This document is about a small designed protein, 70 residues long, and what makes it a better or worse predicted partner for its target, a type I restriction endonuclease from Bacillota. Enzymes of this class help bacteria cut up foreign DNA. The structures and the binding outcomes here all come from computation, not from experiment, so whether any of these designs really binds is unknown.

Target sequence: MELQEKMYQLRERIKSLKDNIETEEATKQSFILPFFQVLGYDVFNPLEFVPEFTADVGIKKHEKVDYAILRDGQPIILIEAKSCNEKLEKHDSQLFRYFGTTKSRFAILTNGIEYKFYSDLDQPNVMDSKPFYILNME

Starting design: MDLSLEELARAALSSDDPFIIVYLIFRYFEELFRFRRRRRRRGRRYDRRLEREYRSLVRFFRRRARRARR

The starting design lays two helices against the target. In the first, Phe19, Ile21, Val22, Tyr23, Ile25, Phe26 and Phe29 face a largely greasy surface. Phe26 sits deepest in it, among target Phe35, Phe36, Leu39, Tyr41, Ile77, Phe106, Ile108 and Phe117. Nearby, Glu30 pairs with target Arg71. In the second helix, Glu51 pairs with target Arg105, while Tyr54, Val58 and Phe61 lie along target Leu121 and Phe132. Just before the first helix, Asp17 hydrogen-bonds to target Gln4.

Each candidate below is made from the best design so far, called the reference. Swapped residues are always the binder's.

## Candidate 1: positions 22 and 30

Two swaps come together: tyrosine in place of Val22 and valine in place of Glu30. Val22 packs against target Phe117, Tyr133 and Leu135. Glu30 hydrogen-bonds to target Tyr41, forms a salt bridge with target Arg71 and rests on target Ile76. How does the pair affect binding?

Result: The candidate is expected to reduce affinity greatly, and the reference stays. The model no longer places the binder reliably, so there are no new contacts to read. Valine cannot pair with the charge on Arg71, which may contribute, but the two swaps are not separated.

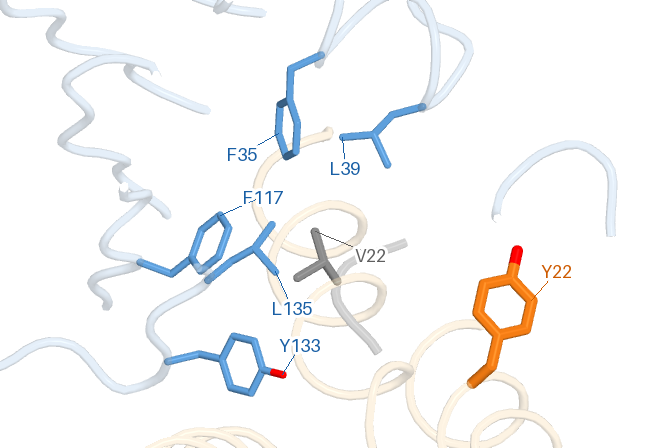
Tyrosine in place of Val22, laid onto the earlier design's pose, with the old side chain gray, the new one orange and target residues including Phe117, Tyr133 and Leu135 blue. In every panel, a dashed line is a polar contact in that particular model; the text follows the consensus of the predictions, so the two can differ.

## Candidate 2: positions 33 and 61

Leucine replaces both Phe33 and Phe61. Phe33 packs on target Arg71, Gln74 and Ile76, and Phe61 on target Phe132. Does the interface need these aromatic rings?

Result: Computed binding stays about level, and the reference is kept. Leu33 still touches target Ile76, while Leu61 moves over to target Tyr133. Arg62 loses its salt bridge with target Asp128. Leucine is also greasy, which may be why the exchange costs so little.

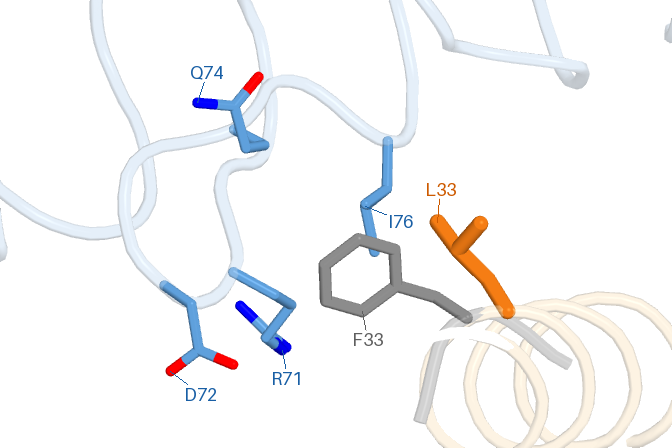
Leucine in place of Phe33, near target Arg71, Asp72, Gln74 and Ile76.

## Candidate 3: position 54

The single swap is methionine in place of Tyr54. The tyrosine packs on target Arg105 and Leu121 and hydrogen-bonds to target Ser119 and Asp120. What happens when those polar contacts go?

Result: Very little; predicted binding is about the same, and the reference remains. Met54 packs on target Arg105 and Phe106. Its new greasy contact with Phe106 perhaps makes up for the lost hydrogen bonds.

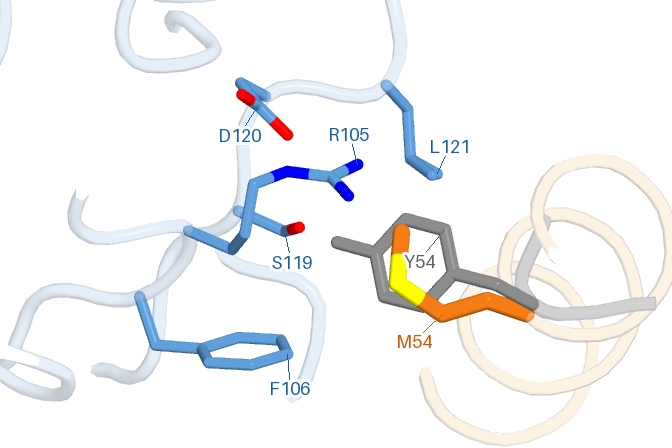
Methionine in place of Tyr54, with target Arg105, Phe106, Ser119, Asp120 and Leu121.

## Candidate 4: positions 32 and 61

Tryptophan replaces Leu32, and leucine replaces Phe61. Leu32 has no steady contact with the target, and Phe61 packs on target Phe132. Can such a pair shift the prediction?

Result: Yes, predicted binding is stronger, and this candidate becomes the reference, carrying Trp32 and Leu61. Leu61 still packs on target Phe132, and Trp32 makes no steady target contact. The contacts do not explain the gain, nor show which swap brings it.

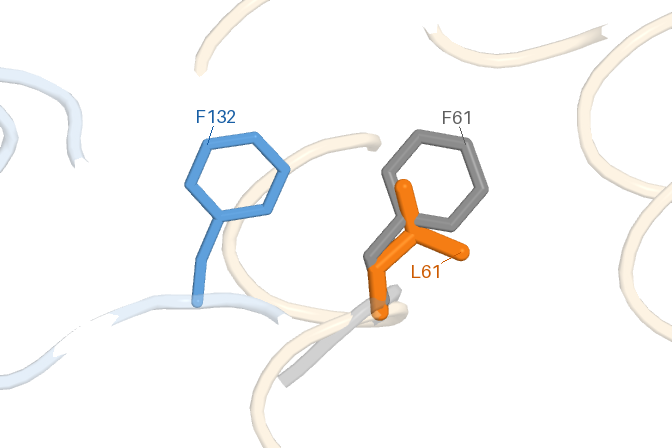
Leucine in place of Phe61, beside target Phe132.

## Candidate 5: positions 26 and 33

Arginine replaces Phe26, and methionine replaces Phe33. Phe26 fills the greasy pocket described at the start, and Phe33 packs on target Ile76 and Arg105. Can the pocket take a charge?

Result: Computed binding goes down sharply, so the reference stands. The model gives no dependable placement for this candidate. A likely reason is that a charged arginine is poorly suited to so greasy a pocket, although the methionine's share is unknown.

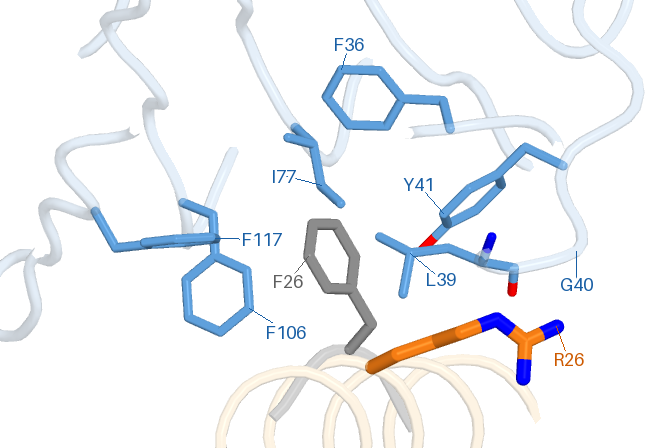
Arginine in place of Phe26, among target residues including Phe36, Leu39, Ile77, Phe106 and Phe117.

## Candidate 6: position 58

Glycine takes the place of Val58, which packs on target Leu121 and Phe132 from the second helix. What is that modest side chain worth?

Result: The swap is expected to reduce affinity, and the reference is unchanged. Gly58 has only slight contact with the same two residues. Arg55 gains a hydrogen bond to the backbone of target Asp120, and Arg62 now packs on target Leu121, but neither seems to compensate. The loss of greasy surface probably matters.

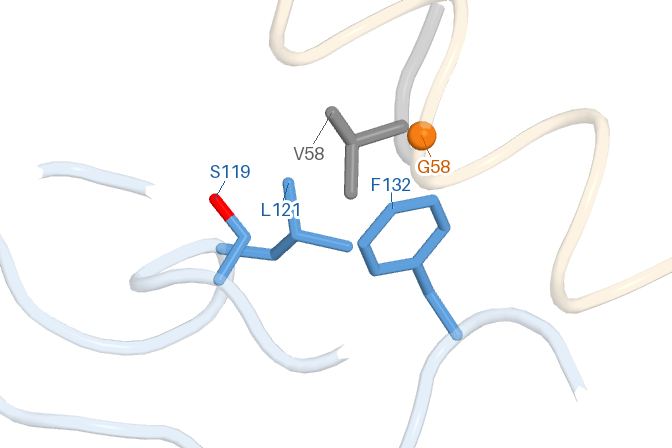
Glycine in place of Val58, near target Ser119, Leu121 and Phe132.

## Candidate 7: positions 17 and 51

Asparagine replaces Asp17, and tyrosine replaces Glu51. Asp17 hydrogen-bonds to target Gln4 and packs on it. Glu51 forms a salt bridge with target Arg105. Are the two negative charges needed?

Result: Predicted binding is weaker, and the reference holds. Asn17 keeps the hydrogen bond to Gln4, but Tyr51 finds no steady target contact. The lost charge pairing with Arg105 is a plausible cause, though the swaps are not tested apart here.

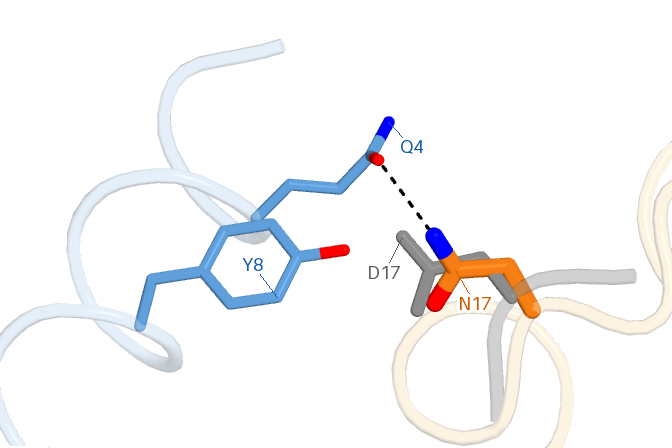
Asparagine in place of Asp17, with target Gln4 and Tyr8.

## Candidate 8: position 29

Alanine stands in for Phe29, which packs on target Arg105 and Phe106. Is a small greasy residue enough here?

Result: Apparently not, as computed binding goes down and the reference stays. Ala29 touches target Ile77 and Phe106, but Phe26 no longer packs on Phe106. Alanine offers much less greasy surface than phenylalanine, which may account for the drop.

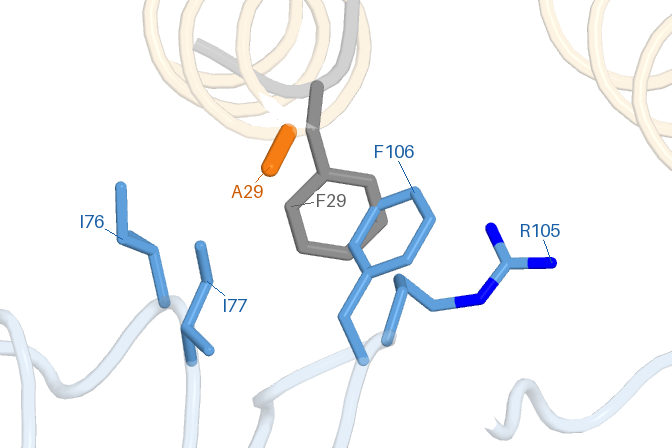
Alanine in place of Phe29, with target Ile76, Ile77, Arg105 and Phe106.

## Candidate 9: positions 30 and 58

Proline replaces Glu30, and tyrosine replaces Val58. Glu30 hydrogen-bonds to target Tyr41, packs on it and forms a salt bridge with target Arg71. Val58 packs on target Leu121 and Phe132. Which way does this pair push binding?

Result: Strongly downward in the prediction, leaving the reference in place. Pro30 packs on target Ile77 and Phe106, and Tyr58 keeps both of valine's contacts. The salt bridge between Glu51 and target Arg105 also disappears. Proline has no charge to offer Arg71, a likely part of the loss, but the effects cannot be divided.

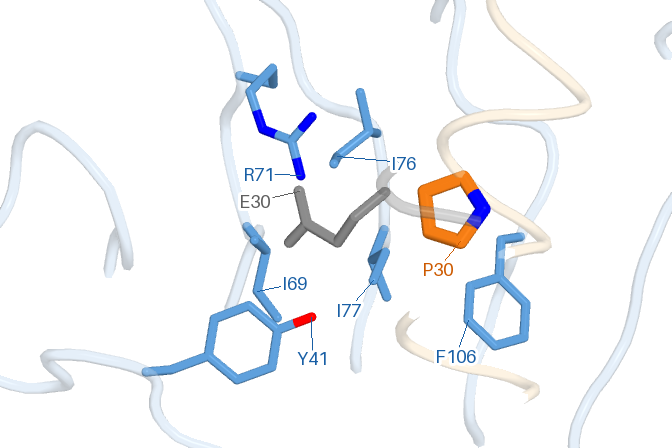
Proline in place of Glu30, near target residues including Tyr41, Arg71, Ile77 and Phe106.

## Candidate 10: positions 19 and 54

Glycine replaces Phe19, and methionine replaces Tyr54. Phe19 packs on target Met7, Tyr8, Arg11, Leu135 and Met137. Tyr54 packs on target Arg105 and hydrogen-bonds to its backbone and to target Ser119. What does the pair do?

Result: Predicted binding is far weaker, and the reference is kept. Gly19 has only faint contact with target Leu3 and Met7, while Met54 packs on target Phe106. Since methionine at 54 changes little when tried alone on the earlier reference, the missing Phe19 ring is the more likely cause.

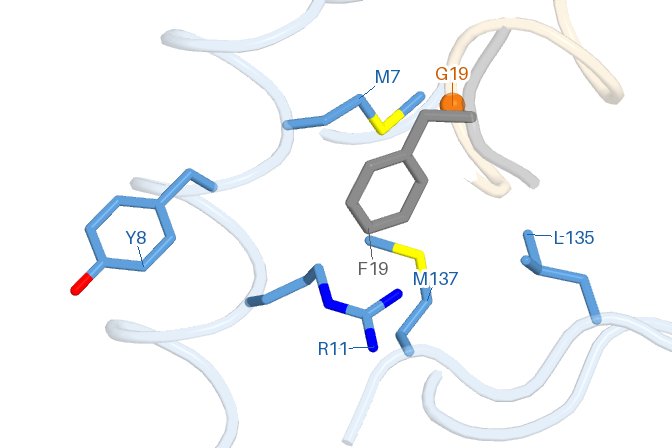
Glycine in place of Phe19, with target Met7, Tyr8, Arg11, Leu135 and Met137.

## Candidate 11: position 58

Leucine takes the place of Val58, which still packs on target Leu121 and Phe132. Does a slightly larger greasy side chain help?

Result: The swap is expected to enhance affinity, and the reference now carries Leu58. Leu58 touches the same two residues, while Leu61 gives up its contact with Phe132. The extra greasy surface may be the reason, though the contact pattern itself barely changes.

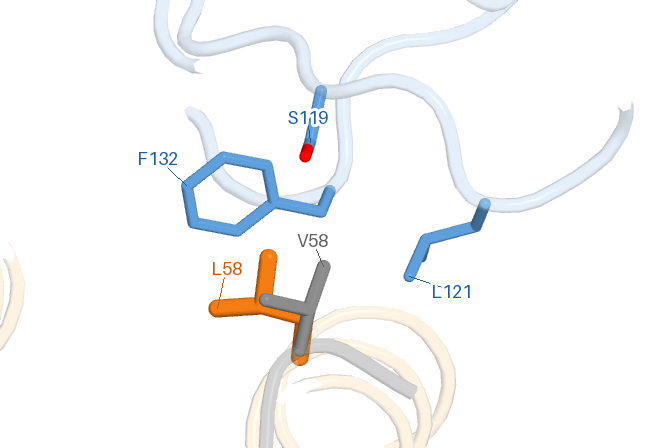
Leucine in place of Val58, near target Ser119, Leu121 and Phe132.

## Candidate 12: positions 51 and 58

Tyrosine replaces Glu51, and glutamine replaces Leu58. Glu51 pairs with target Arg105, and Leu58 packs on target Leu121 and Phe132. Could a polar side chain at 58 make up for what is lost?

Result: Computed binding falls a long way, and the reference stays. Gln58 gains a hydrogen bond to target Ser119 and still packs on Leu121, but it leaves Phe132. Tyr51 again has no steady contact. Polar glutamine probably suits this greasy spot less well, but both swaps may contribute.

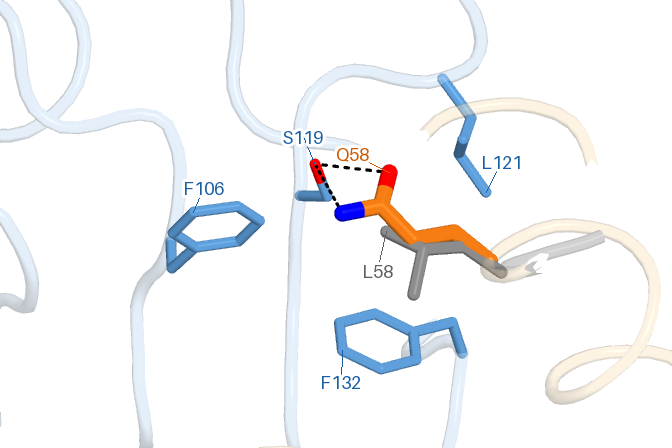
Glutamine in place of Leu58, with target Phe106, Ser119, Leu121 and Phe132.

## Candidate 13: position 17

Leucine replaces Asp17, whose hydrogen bond to target Gln4 sits at the edge of the interface. How much can one edge residue matter?

Result: A great deal, by this prediction: binding is far weaker, and the reference remains. Leu17 has little contact with Gln4. Farther off, Glu51 loses its salt bridge with target Arg105, and Arg27 its hydrogen bond to the backbone of target Leu39. Leucine's side chain cannot hydrogen-bond to Gln4, which may be where the trouble begins.

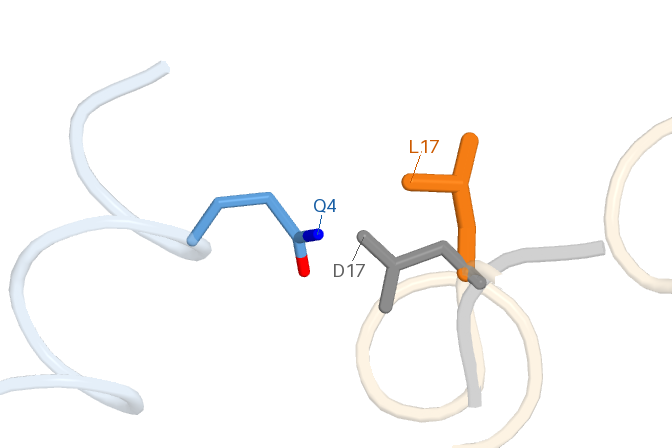
Leucine in place of Asp17, beside target Gln4.

## Candidate 14: positions 59 and 62

Methionine replaces Arg59, and leucine replaces Arg62. Arg59 has only marginal contact with target Leu121. Arg62 packs on target Phe132, and its backbone hydrogen-bonds to that residue's backbone. Can these two charges be spared?

Result: The pair is expected to reduce affinity greatly, so the reference stands. Leu62 still packs on Phe132, but the backbone hydrogen bond is gone, and Met59 has no steady contact. Arg27 also loses hydrogen bonds to target Tyr41 and the backbone of Leu39. These losses fit the drop without showing which swap causes it.

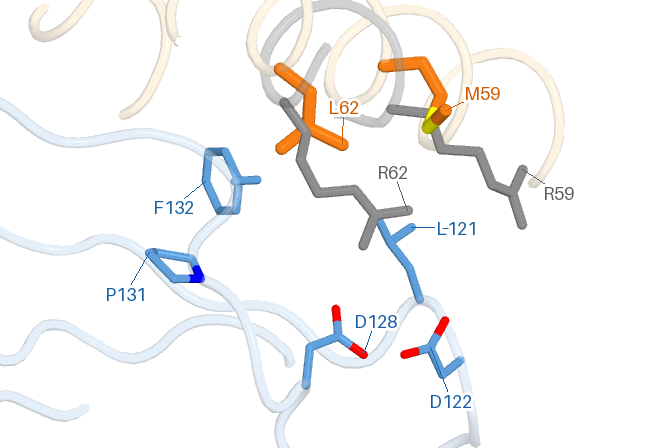
Leucine in place of Arg62 and methionine in place of Arg59, near target residues including Leu121, Asp122, Asp128 and Phe132.

## Candidate 15: positions 23 and 58

Lysine replaces Tyr23, and methionine replaces Leu58. Tyr23 packs on target Leu3 and Leu39, and Leu58 on target Leu121 and Phe132. What follows?

Result: Predicted binding is much weaker, and the reference is retained. Lys23 keeps Leu3 but loses Leu39, whereas Met58 holds both of leucine's contacts. Val22 also drops target Phe117 and Tyr133. A charged lysine may fit poorly beside greasy neighbors, but methionine's part is not isolated.

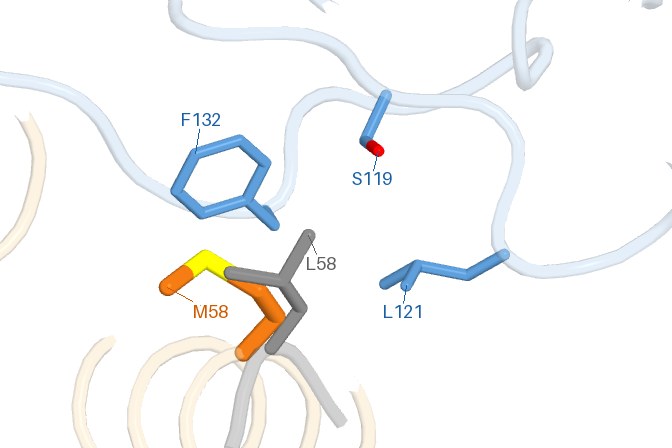
Methionine in place of Leu58, with target Ser119, Leu121 and Phe132.

## Candidate 16: positions 20 and 58

Tyrosine replaces Ile20, which packs on target Gln4, and valine returns in place of Leu58, which packs on target Leu121 and Phe132. Is the cost small or large?

Result: Large, in the computed ranking, and the reference does not change. Tyr20 makes only weak contact with target Leu3 and Gln4, while Val58 packs on the same pair as leucine. Some loss is expected from valine, given the earlier gain from leucine; the bulkier Tyr20 may add to it.

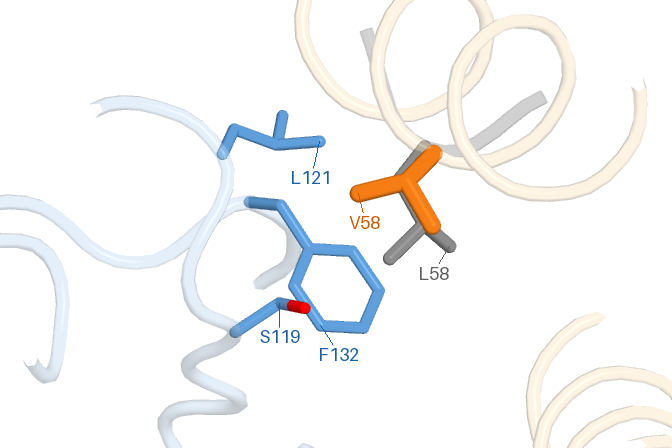
Valine in place of Leu58, with target Ser119, Leu121 and Phe132.

## Candidate 17: positions 55 and 65

Glutamate replaces Arg55, and arginine replaces Ala65. Arg55 packs on target Leu121 and hydrogen-bonds to its backbone, despite lying near the like charge of target Arg105. Ala65 packs on target Tyr133. Do the reversed and added charges help?

Result: Computed binding goes down heavily, and the reference stays. Arg65 does form salt bridges with target Asp122 and Asp128 and packs on target Phe132, but Glu55 has no steady contact. Losing Arg55's hydrogen bond may outweigh the new charge pairs, although the swaps are not separated.

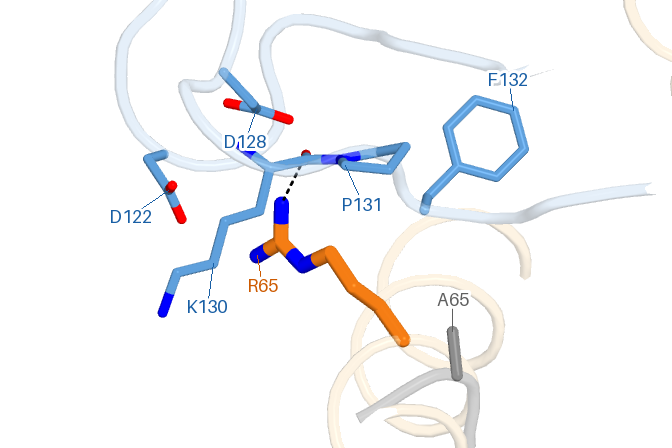
Arginine in place of Ala65, the old binder laid onto the new pose, near target residues including Asp122, Asp128 and Phe132.

## Candidate 18: positions 25 and 33

Leucine replaces both Ile25 and Phe33. Ile25 packs on target Phe106, Phe132 and Tyr133, and Phe33 on target Arg71 and Ile76. Does reshaping these greasy side chains matter?

Result: It does; predicted binding is stronger, and the reference takes on Leu25 and Leu33. Leu25 keeps Phe106 and Phe132 but not Tyr133, Leu33 keeps Ile76, and Glu30 now packs on Ile76 too. Both sites stay greasy, but the contacts do not clearly explain the improvement.

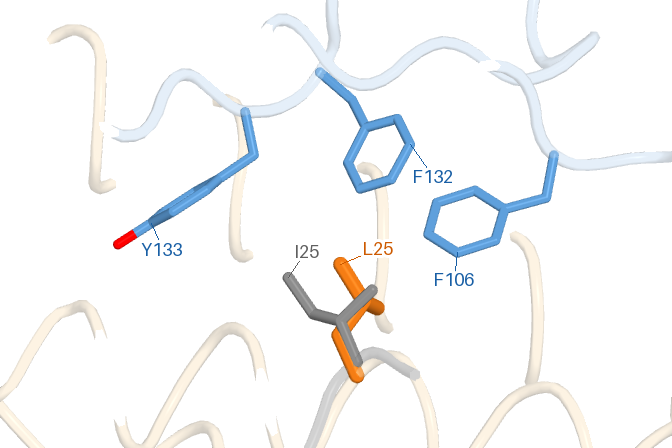
Leucine in place of Ile25, with target Phe106, Phe132 and Tyr133.

## Candidate 19: position 58

Asparagine replaces Leu58, which packs on target Leu121 and Phe132. Does the site accept a polar side chain of similar size?

Result: Not according to the model: binding is far weaker, and the reference is kept. Asn58 touches Leu121 but not Phe132, and Leu25 and Phe26 both lose target Phe106. Polar asparagine is probably a poor match for this greasy patch.

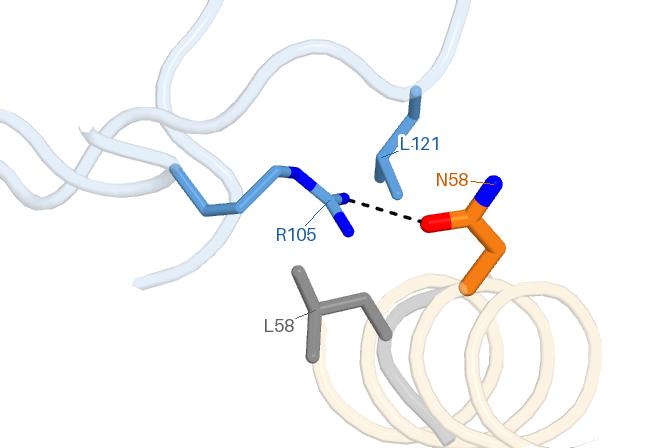
Asparagine in place of Leu58, the old binder laid onto the new pose, with target Arg105 and Leu121.

## The best design and what the target wants

The best design is the last reference. It differs from the start by Leu25, Trp32, Leu33, Leu58 and Leu61, and its predicted binding is far stronger.

Final design: MDLSLEELARAALSSDDPFIIVYLLFRYFEEWLRFRRRRRRRGRRYDRRLEREYRSLLRFLRRRARRARR

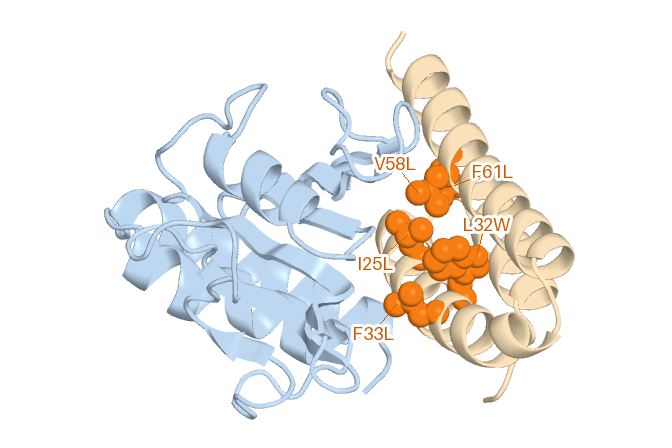
The whole final complex, with the target pale blue, the binder pale orange and the side chains that differ from the start shown as orange spheres.

The predictions favor a greasy first helix. Phe29 should stay large, since alanine alone weakens computed binding. Phe19 and Phe26 also appear to need their aromatic bulk, though each was tested only alongside another swap. Leucine works at 25 and 33 as part of a favorable pair.

In the second helix, position 58 is the clearest lesson. Leucine is favored over valine, and valine over glycine, while asparagine alone is strongly unfavorable. Glutamine, methionine and tyrosine fare badly there too, but only in pairs. Leucine is acceptable at 61, and position 54 tolerates either tyrosine or methionine.

Around this greasy core, the predictions favor well-placed polar groups. Asp17 should keep facing target Gln4, as leucine there is very costly. Glu30 and Glu51 suit target Arg71 and Arg105, and every candidate lacking either one does worse, always with a second swap present. Keeping Arg55, Arg59 and Arg62 looks prudent, on similarly mixed evidence.

What to avoid is a polar side chain at 58, a shrunken residue at 29 and, more tentatively, a charge at 23 or 26. New contacts alone are no guarantee: Arg65 gains two salt bridges in a candidate that does far worse, while Trp32 belongs to a better one without steadily touching the target.